Q: The target is an ATP-binding protein from Intestinibacter bartlettii.

Target sequence: MEKDYFVKKVLLEDVVHTAIMNYMDSLIQKKISLDVYNLENYVYIDEKWITFIICQVLQNSIKYLNKPEKVIKIHSENNKNNVVLVIEDNGEGILDHDLPRVFEYGFTGADRQKQYSTGIGLYLCKKLCNKMNLDIKIESQYKKFTKVKIIFPKTNLYRQ

Starting minibinder: MSKKKKKKKKKKKKKKEQLRKAIKKLFKERGDPSEELLEFLEEIIEELLEDVDDDDDDDDDDELVEIVIEWIIENWSIAKKTARYYFKQ

The two are predicted to dock like this:
């Protein structure tokens, strides 16, 4: 389309670190344990947009972590055909019937009266990922975990 | 252009103008306009409004604008930090 993306070679560790720093006060205040590993993988991406996407995912994880032991895990996987960034929390999770709808405009789950969400963040993440030829997927088990995967296809790695 | 498409385009333009006014007001209230943050927010608005006319309920242009404004306020700090960080090098 008309929108220009400033694609360059990016170390996932750098953009994840930048996103985490935006939430350090919240992570400390809620006593969230952060487990970060295996992020020394490169992708070709617009750095500002991927940092923003990671921020939106972290914001949701922090919002829905209300267990006594609060854990967020962030890692990457370097596969044959893609690189995958995985952001997992041990929060409330998502009901199976809500899971197909989490990227819909305005969707806030079964309780629309939750005051902290407008239902726009993940919708925007999905749109941006699609436009940058990435995929974003969510896996979840209610009351156990939510795992967000951002998938960087290696066919996009031929950038000059 | 069909009559329905022309009305749809005019409606989207009106929503964009409402959101731009709200952003300018937020810059005044928060005291730190930057070209980078304005550009970043305008790109976000364009993405959010791109598909809004699929189900053209006139019922609330105001409700959509309010939801987007509320989201911008909710994410103002992060958007500002993100824009500043990447334009500083």
């Amino acid at each position: 389309m008309e929108k220009d993306y400033f694609v360059k070679k990016v170390l996932l560790e750098d953009v994840v670190h930048t996103a985490i720093m935006n939430y350090m006060d919240s992570l400390i205040q809620k006593k969230i344990s952060l487990d970060v590993y295996n992020l020394e993988n490169y992708v070709y991406i617009d750095e500002k947009w991927i940092t923003f996407i990671i921020c939106q995912v972290l914001q949701n994880s922090i919002k829905y972590l209300n267990k006594p032991e609060k854990v967020i895990k962030i890692h990457s996987e370097n596969n044959k055909n893609n690189v995958v960034l995985v952001i997992e929390d041990n929060g409330e999770g998502i009901l199976d019937h809500d899971l197909p709808r989490v990227f819909e405009y305005g969707f806030t789950g079964a309780d629309r009266q939750k005051q902290y969400s407008t239902g726009i963040g993940l919708y925007l993440c999905k749109k941006l990922c699609n436009k940058m030829n990435l995929d974003i997927k969510i896996e979840s088990q209610y009351k156990k975990f939510t795992k967000v995967k951002i998938i960087f296809p290696k066919t996009n790695l031929y950038r000059q | 252009m069909s009559k329905k498409k022309k009305k749809k385009k005019k409606k989207k333009k009106k929503k964009k103008e409402q959101l731009r006014k709200a952003i300018k007001k937020l810059f005044k209230e928060r005291g730190d306009p930057s070209e980078e943050l304005l550009e970043f927010l305008e790109e976000i608005i364009e993405e959010l409004l791109e598909d809004v006319d699929d189900d053209d309920d006139d019922d609330d242009d105001d409700e959509l604008v309010e939801i987007v404004i509320e989201w911008i306020i909710e994410n103002w700090s992060i958007a500002k930090k993100t824009a500043r960080y990447y334009f500083k090098q």

A: All structures and effects described here come from computational prediction, not measurement.

Q: The first variant changes the binder's F to W at position 40, I to V at 44, E to D at 47 and Y to F at 86. In helix 2, F40 and I44 rest against target W49 and F52, while E47 pairs with target K3 and K131. In helix 3, Y86 meets target E47 and K48. What does this do to the strength of the complex?

A: It is predicted to weaken it greatly, so the starting design remains the template. No reliable pose emerges, and no single substitution can be blamed.

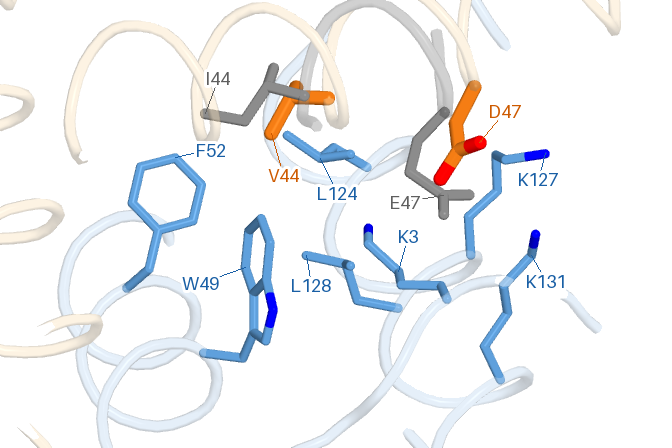
E to D at 47 and I to V at 44, overlaid on the earlier pose, with old side chains gray, new ones orange, and target residues including W49 and K131 blue. The close-ups each come from a single predicted structure, whose polar contacts are dashed; the discussion ignores those that don't recur across predictions.

Q: Binder E50 forms salt bridges with target K127 and K131, and binder K81 touches target N22. Is binding preserved with E to R at position 50 and K to Q at 81?

A: No, predicted binding falls sharply, and the template stays. The binder cannot be placed with confidence. Arginine facing two lysines may be repelled, though its effect isn't isolated.

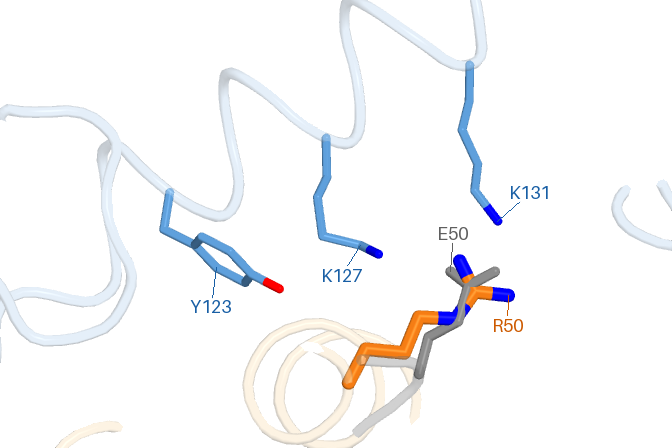
E to R at 50, overlaid on the earlier pose, near target Y123, K127 and K131.

Q: Binder F40 lies against target K48, W49 and F52, and binder Y86 hydrogen-bonds to the backbone of target E47. F to Y at position 40 with Y to V at 86: keep or toss?

A: Toss; modelled binding worsens, and the pose is uncertain. A hydroxyl may suit the aromatic patch poorly, or valine may be too short to replace tyrosine.

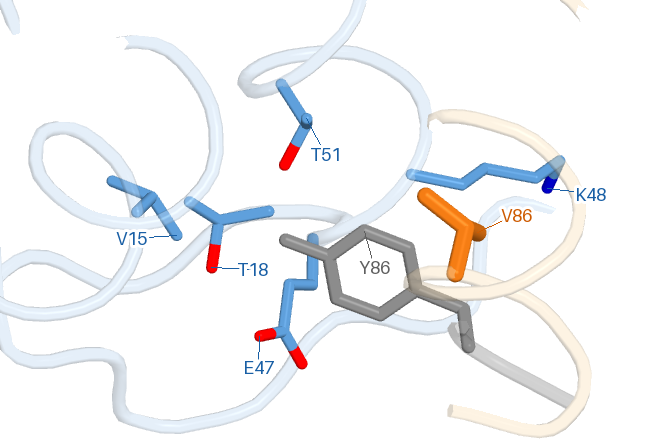
Y to V at 86, beside target E47, K48 and T51.

Q: Binder T82, in helix 3, only grazes target N22 and K48. How does T to V at position 82 affect the favourability of binding?

A: It goes up in the prediction, and V82 joins the template. Valine also brushes target F52, and binder F87 gains contact with target K48. Exchanging a hydroxyl for a methyl probably suits the edge of this nonpolar patch.

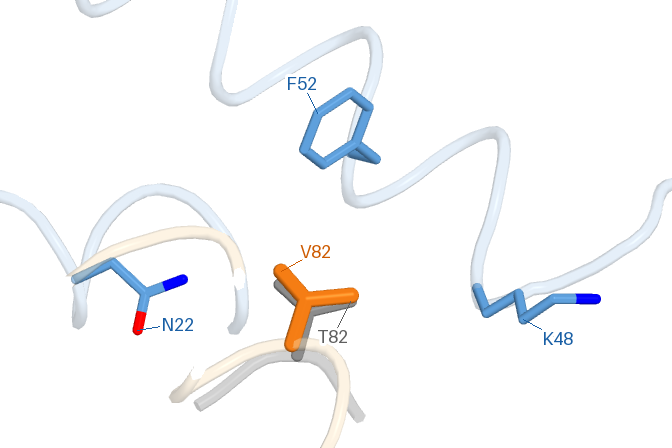
T to V at 82, with target N22, K48 and F52.

Q: Binder E43 pairs with target K48 and touches target W49, while binder E74 touches target S117. What do E to F at position 43 and E to R at 74 do to the complex?

A: They weaken it greatly in the model, so neither is kept. F43 reaches target D4, Y5, W49 and L128, and R74 hydrogen-bonds to the backbone of target Y116. Losing the salt bridge may outweigh these gains, but either substitution could be responsible.

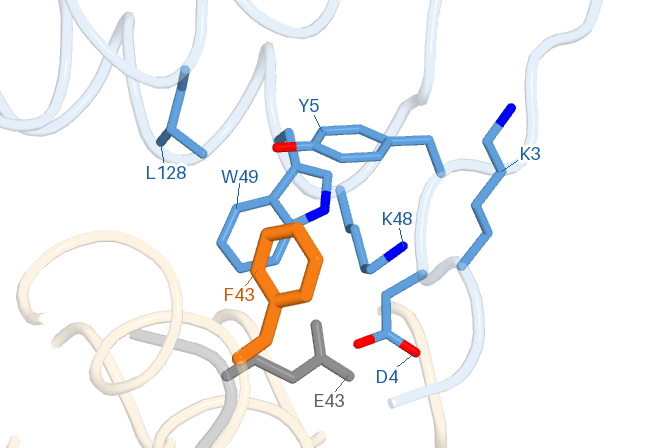
E to F at 43, among target D4, Y5, K48 and W49.

Q: In helix 3, binder W71 sits against target F52, I120, G121 and L124, while binder A79 has no lasting contact. Is binding preserved with W to Y at position 71 and A to L at 79?

A: Preserved and improved, by prediction, and both enter the template. Y71 gives up target F52 but hydrogen-bonds to target Q56, while L79 takes over the contact with F52. The pair plausibly adds a polar bond while keeping the nonpolar surface covered.

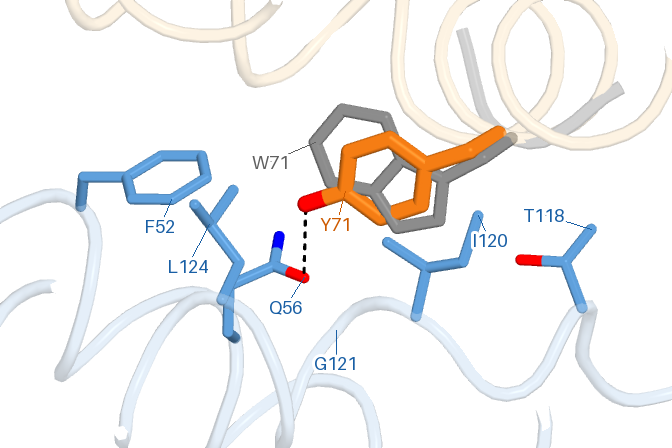
W to Y at 71, with target F52, Q56, I120 and L124.

Q: Binder I44 nestles among target W49, F52 and L124, and binder Y85 touches target T18. I to R at position 44 with Y to R at 85: keep or toss?

A: Toss; expected binding is far worse, with no dependable pose. Burying a charge at 44 is a likely cause, although position 85 may contribute.

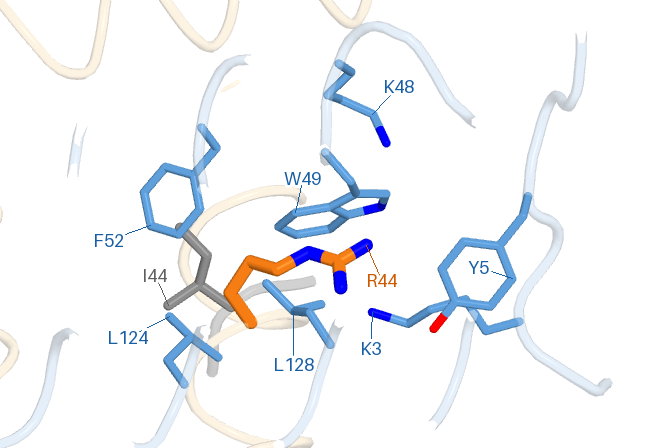
I to R at 44, overlaid on the earlier pose, near target W49, F52 and L124.

Q: Binder L48, in helix 2, contacts target I120, Y123 and L124. How does L to E at position 48 affect the favourability of binding?

A: It drops steeply in the prediction, so leucine stays. No convincing pose remains. A carboxylate here would probably have to shed water with little compensation from these hydrophobic neighbours.

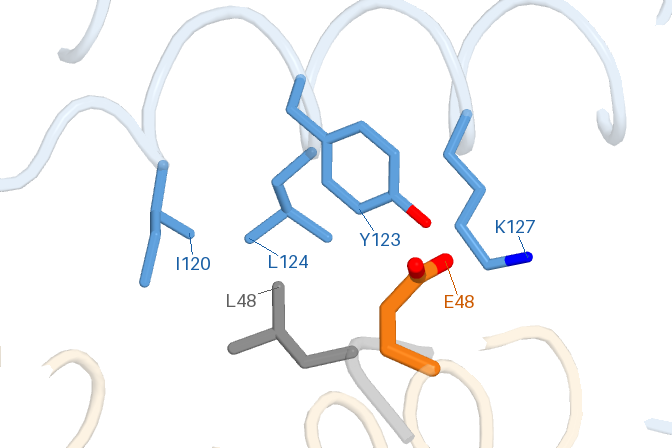
L to E at 48, overlaid on the earlier pose, near target I120, Y123 and L124.

Q: Binder Y85 leans on target T18, while binder Y86 touches target E47 and K48 and hydrogen-bonds to target T51. What do Y to K at position 85 and Y to L at 86 do to the complex?

A: They weaken it in the model, and both tyrosines stay. K85 still reaches target T18, but L86 retains only target K48. The loss of tyrosine's reach and hydrogen bond at 86 may explain part of this.

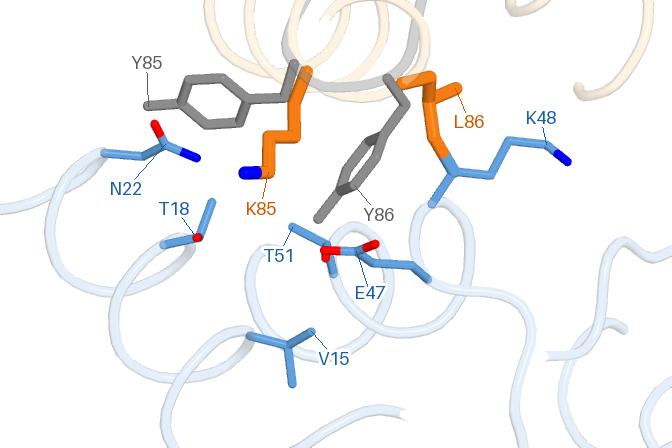
Y to L at 86 and Y to K at 85, with target T18, E47, K48 and T51.

Q: Binder E47 forms salt bridges with target K3 and K131 and lies against target L124, K127 and L128. Binder K81 hydrogen-bonds to the backbone of target N22. Is binding preserved with E to L at position 47 and K to F at 81?

A: Yes, and it is predicted to improve, so both are carried forward. L47 loses the salt bridges but keeps those neighbours and adds target W49, while F81 rests on target T18 and N22. The site around 47 may prefer nonpolar packing despite its flanking lysines, though F81 could also supply the gain.

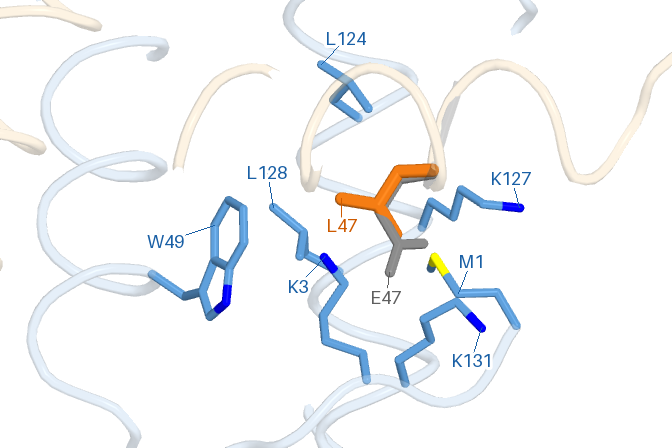
E to L at 47, among target K3, W49, L124, L128 and K131.

Q: Binder L47 now touches target K3, W49, L124, K127, L128 and K131. L to I at position 47: keep or toss?

A: Either; computed binding is about the same, and the template retains leucine. Isoleucine holds all those contacts except target K3, suggesting that the site accepts either branching pattern.

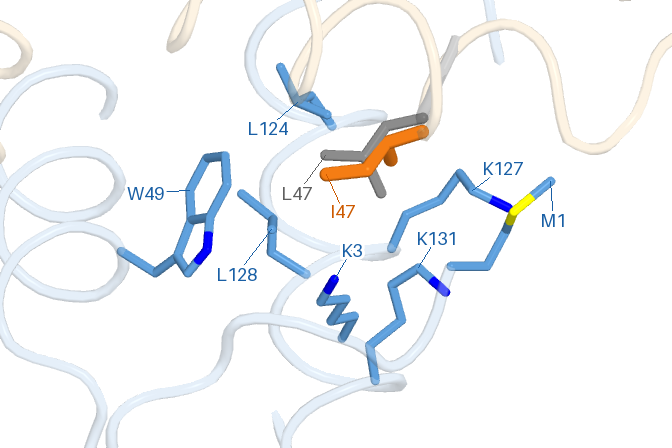
L to I at 47, with target W49, L124 and L128.

Q: In helix 3, binder E70 just skims target T118, and binder R84 has no stable partner on the target. How do E to A at position 70 and R to L at 84 affect the favourability of binding?

A: It is essentially unaffected in the prediction, so the template stands. A70 still skims T118 and L84 finds no lasting contact, so both positions seem peripheral.

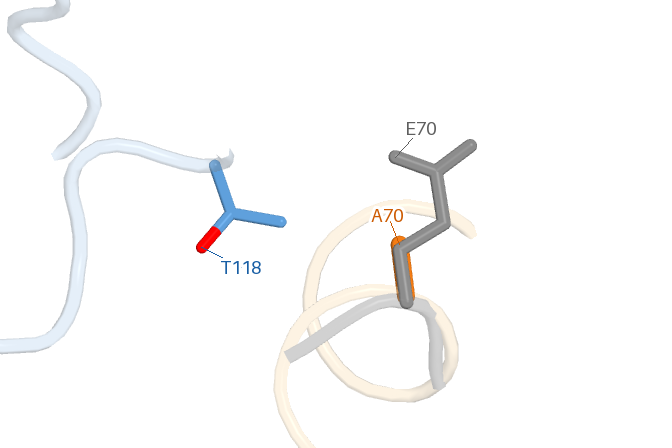
E to A at 70, beside target T118.

Q: Another variant has E to D at position 43, L to F at 48, E to Y at 50 and I to M at 78. Binder E43 meets target K3 and W49, L48 meets target I120, Y123 and L124, and E50 pairs with target K127 and K131. I78, in helix 3, touches target Y23, F52, C55, Q56 and Q59. What happens to the strength of the complex?

A: Nothing notable is predicted, and the template is unchanged. D43 keeps target W49, F48 keeps target I120 and L124, and M78 keeps target F52, C55 and Q56. Y50 lies along both target lysines, so salt bridges there appear replaceable, although gains and losses could be cancelling.

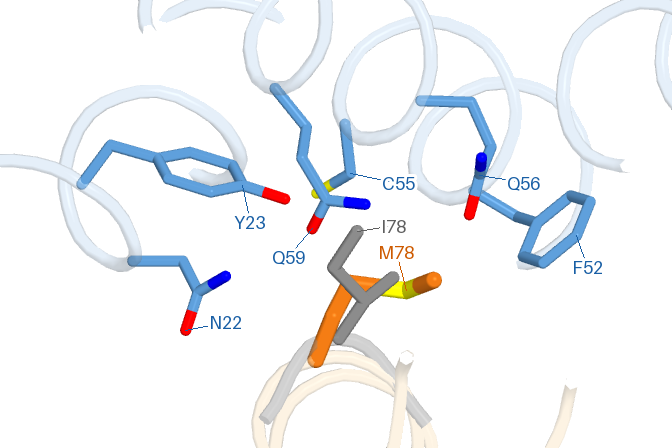
I to M at 78, with target Y23, F52, C55 and Q56.

Q: Binder L47 occupies the site around target W49, L124 and L128, and binder E74 now forms a salt bridge with target K63. Is binding preserved with L to W at position 47 and E to A at 74?

A: No, modelled binding is greatly reduced, and neither is adopted. W47 keeps most of leucine's contacts, while A74 loses the salt bridge and only grazes target Q59. Crowding by tryptophan, the missing charge pair, or both could account for it.

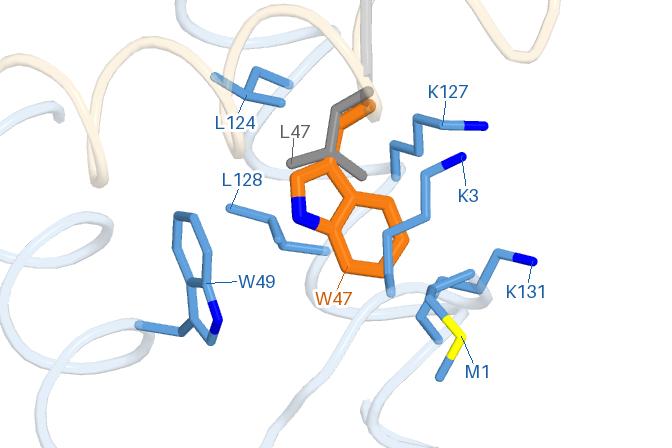
L to W at 47, among target W49, L124, K127 and L128.

Q: Consider I to V at position 45, L to F at 64, E to A at 70 and I to M at 78. Binder I45 has no persistent target contact, L64 touches target Y105, E70 skims target T118, and I78 sits by target Y23, F52, C55, Q56 and Q59. Keep or toss?

A: Keep; predicted binding improves, and all four enter the template. F64 rests on target Y105, M78 on target F52, C55 and Q56, and V45 and A70 make little or no contact. The substitutions at 70 and 78 also appear in neutral variants, which hints at aromatic packing at 64 or an indirect effect of V45, but neither is isolated.

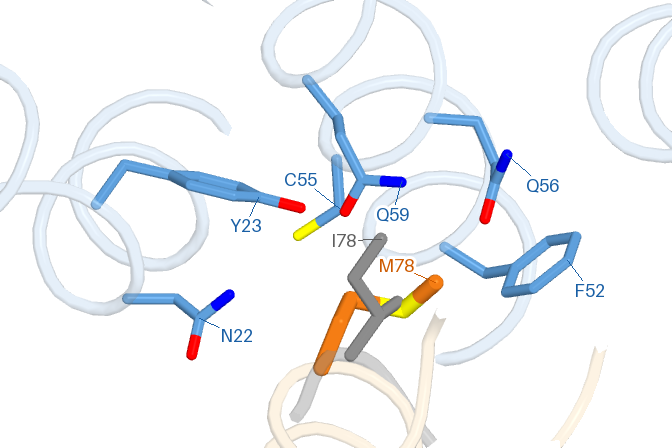
I to M at 78, near target F52, C55, Q56 and Q59.

Q: Binder K12 in helix 1 and D57 in a loop have no regular contact with the target. How do K to Q at position 12 and D to T at 57 affect the favourability of binding?

A: It is computed to be about the same, and the template stays. Neither new residue engages the target, which probably explains the indifference.

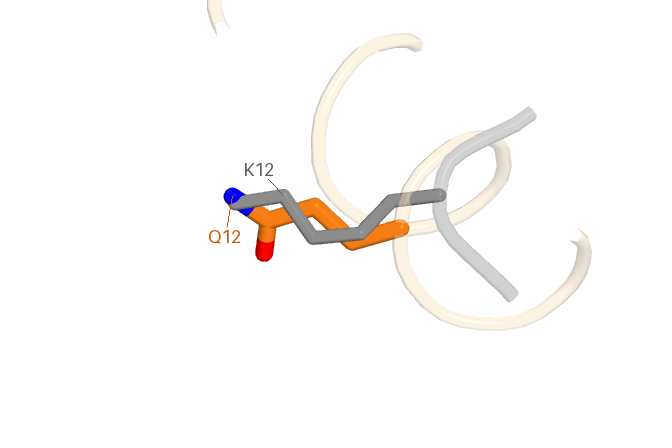
K to Q at 12, with no target residue close enough to draw.

Q: Which design is best overall?

A: The template carrying V45, L47, F64, A70, Y71, M78, L79, F81 and V82. It is predicted to bind far better than the start, with a confidently modelled interface.

Its sequence: MSKKKKKKKKKKKKKKEQLRKAIKKLFKERGDPSEELLEFLEEIVELLLEDVDDDDDDDDDDEFVEIVIAYIIENWSMLKFVARYYFKQ

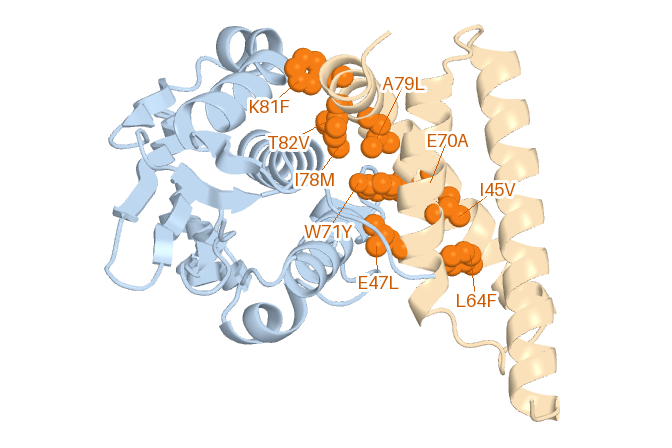
The whole final complex, with the target pale blue, the binder pale orange, and side chains that differ from the start as orange spheres.

Q: What does this target want from a binder?

A: The predictions favor a nonpolar face on helices 2 and 3. Binder F40, I44, L48, I67, M78 and L79, with leucine or isoleucine at 47, cover the surface around target W49, F52, I120, L124 and L128, and valine suits its edge at 82. Aromatic rings at binder positions 64, 81 and 85 extend the contact, though their separate contributions are uncertain.

Around that core, the favored design has polar groups with partners: binder Y71, N75 and Y86 hydrogen-bond to target Q56, Q59 and T51, respectively, while binder E43, E50, D51 and E74 pair with target lysines.

The clearest thing to avoid is a buried acid at binder position 48. Combined substitutions also argue against arginine at 44 or 50, tryptophan at 47, and replacing the binder's F40, E74, Y85 or Y86.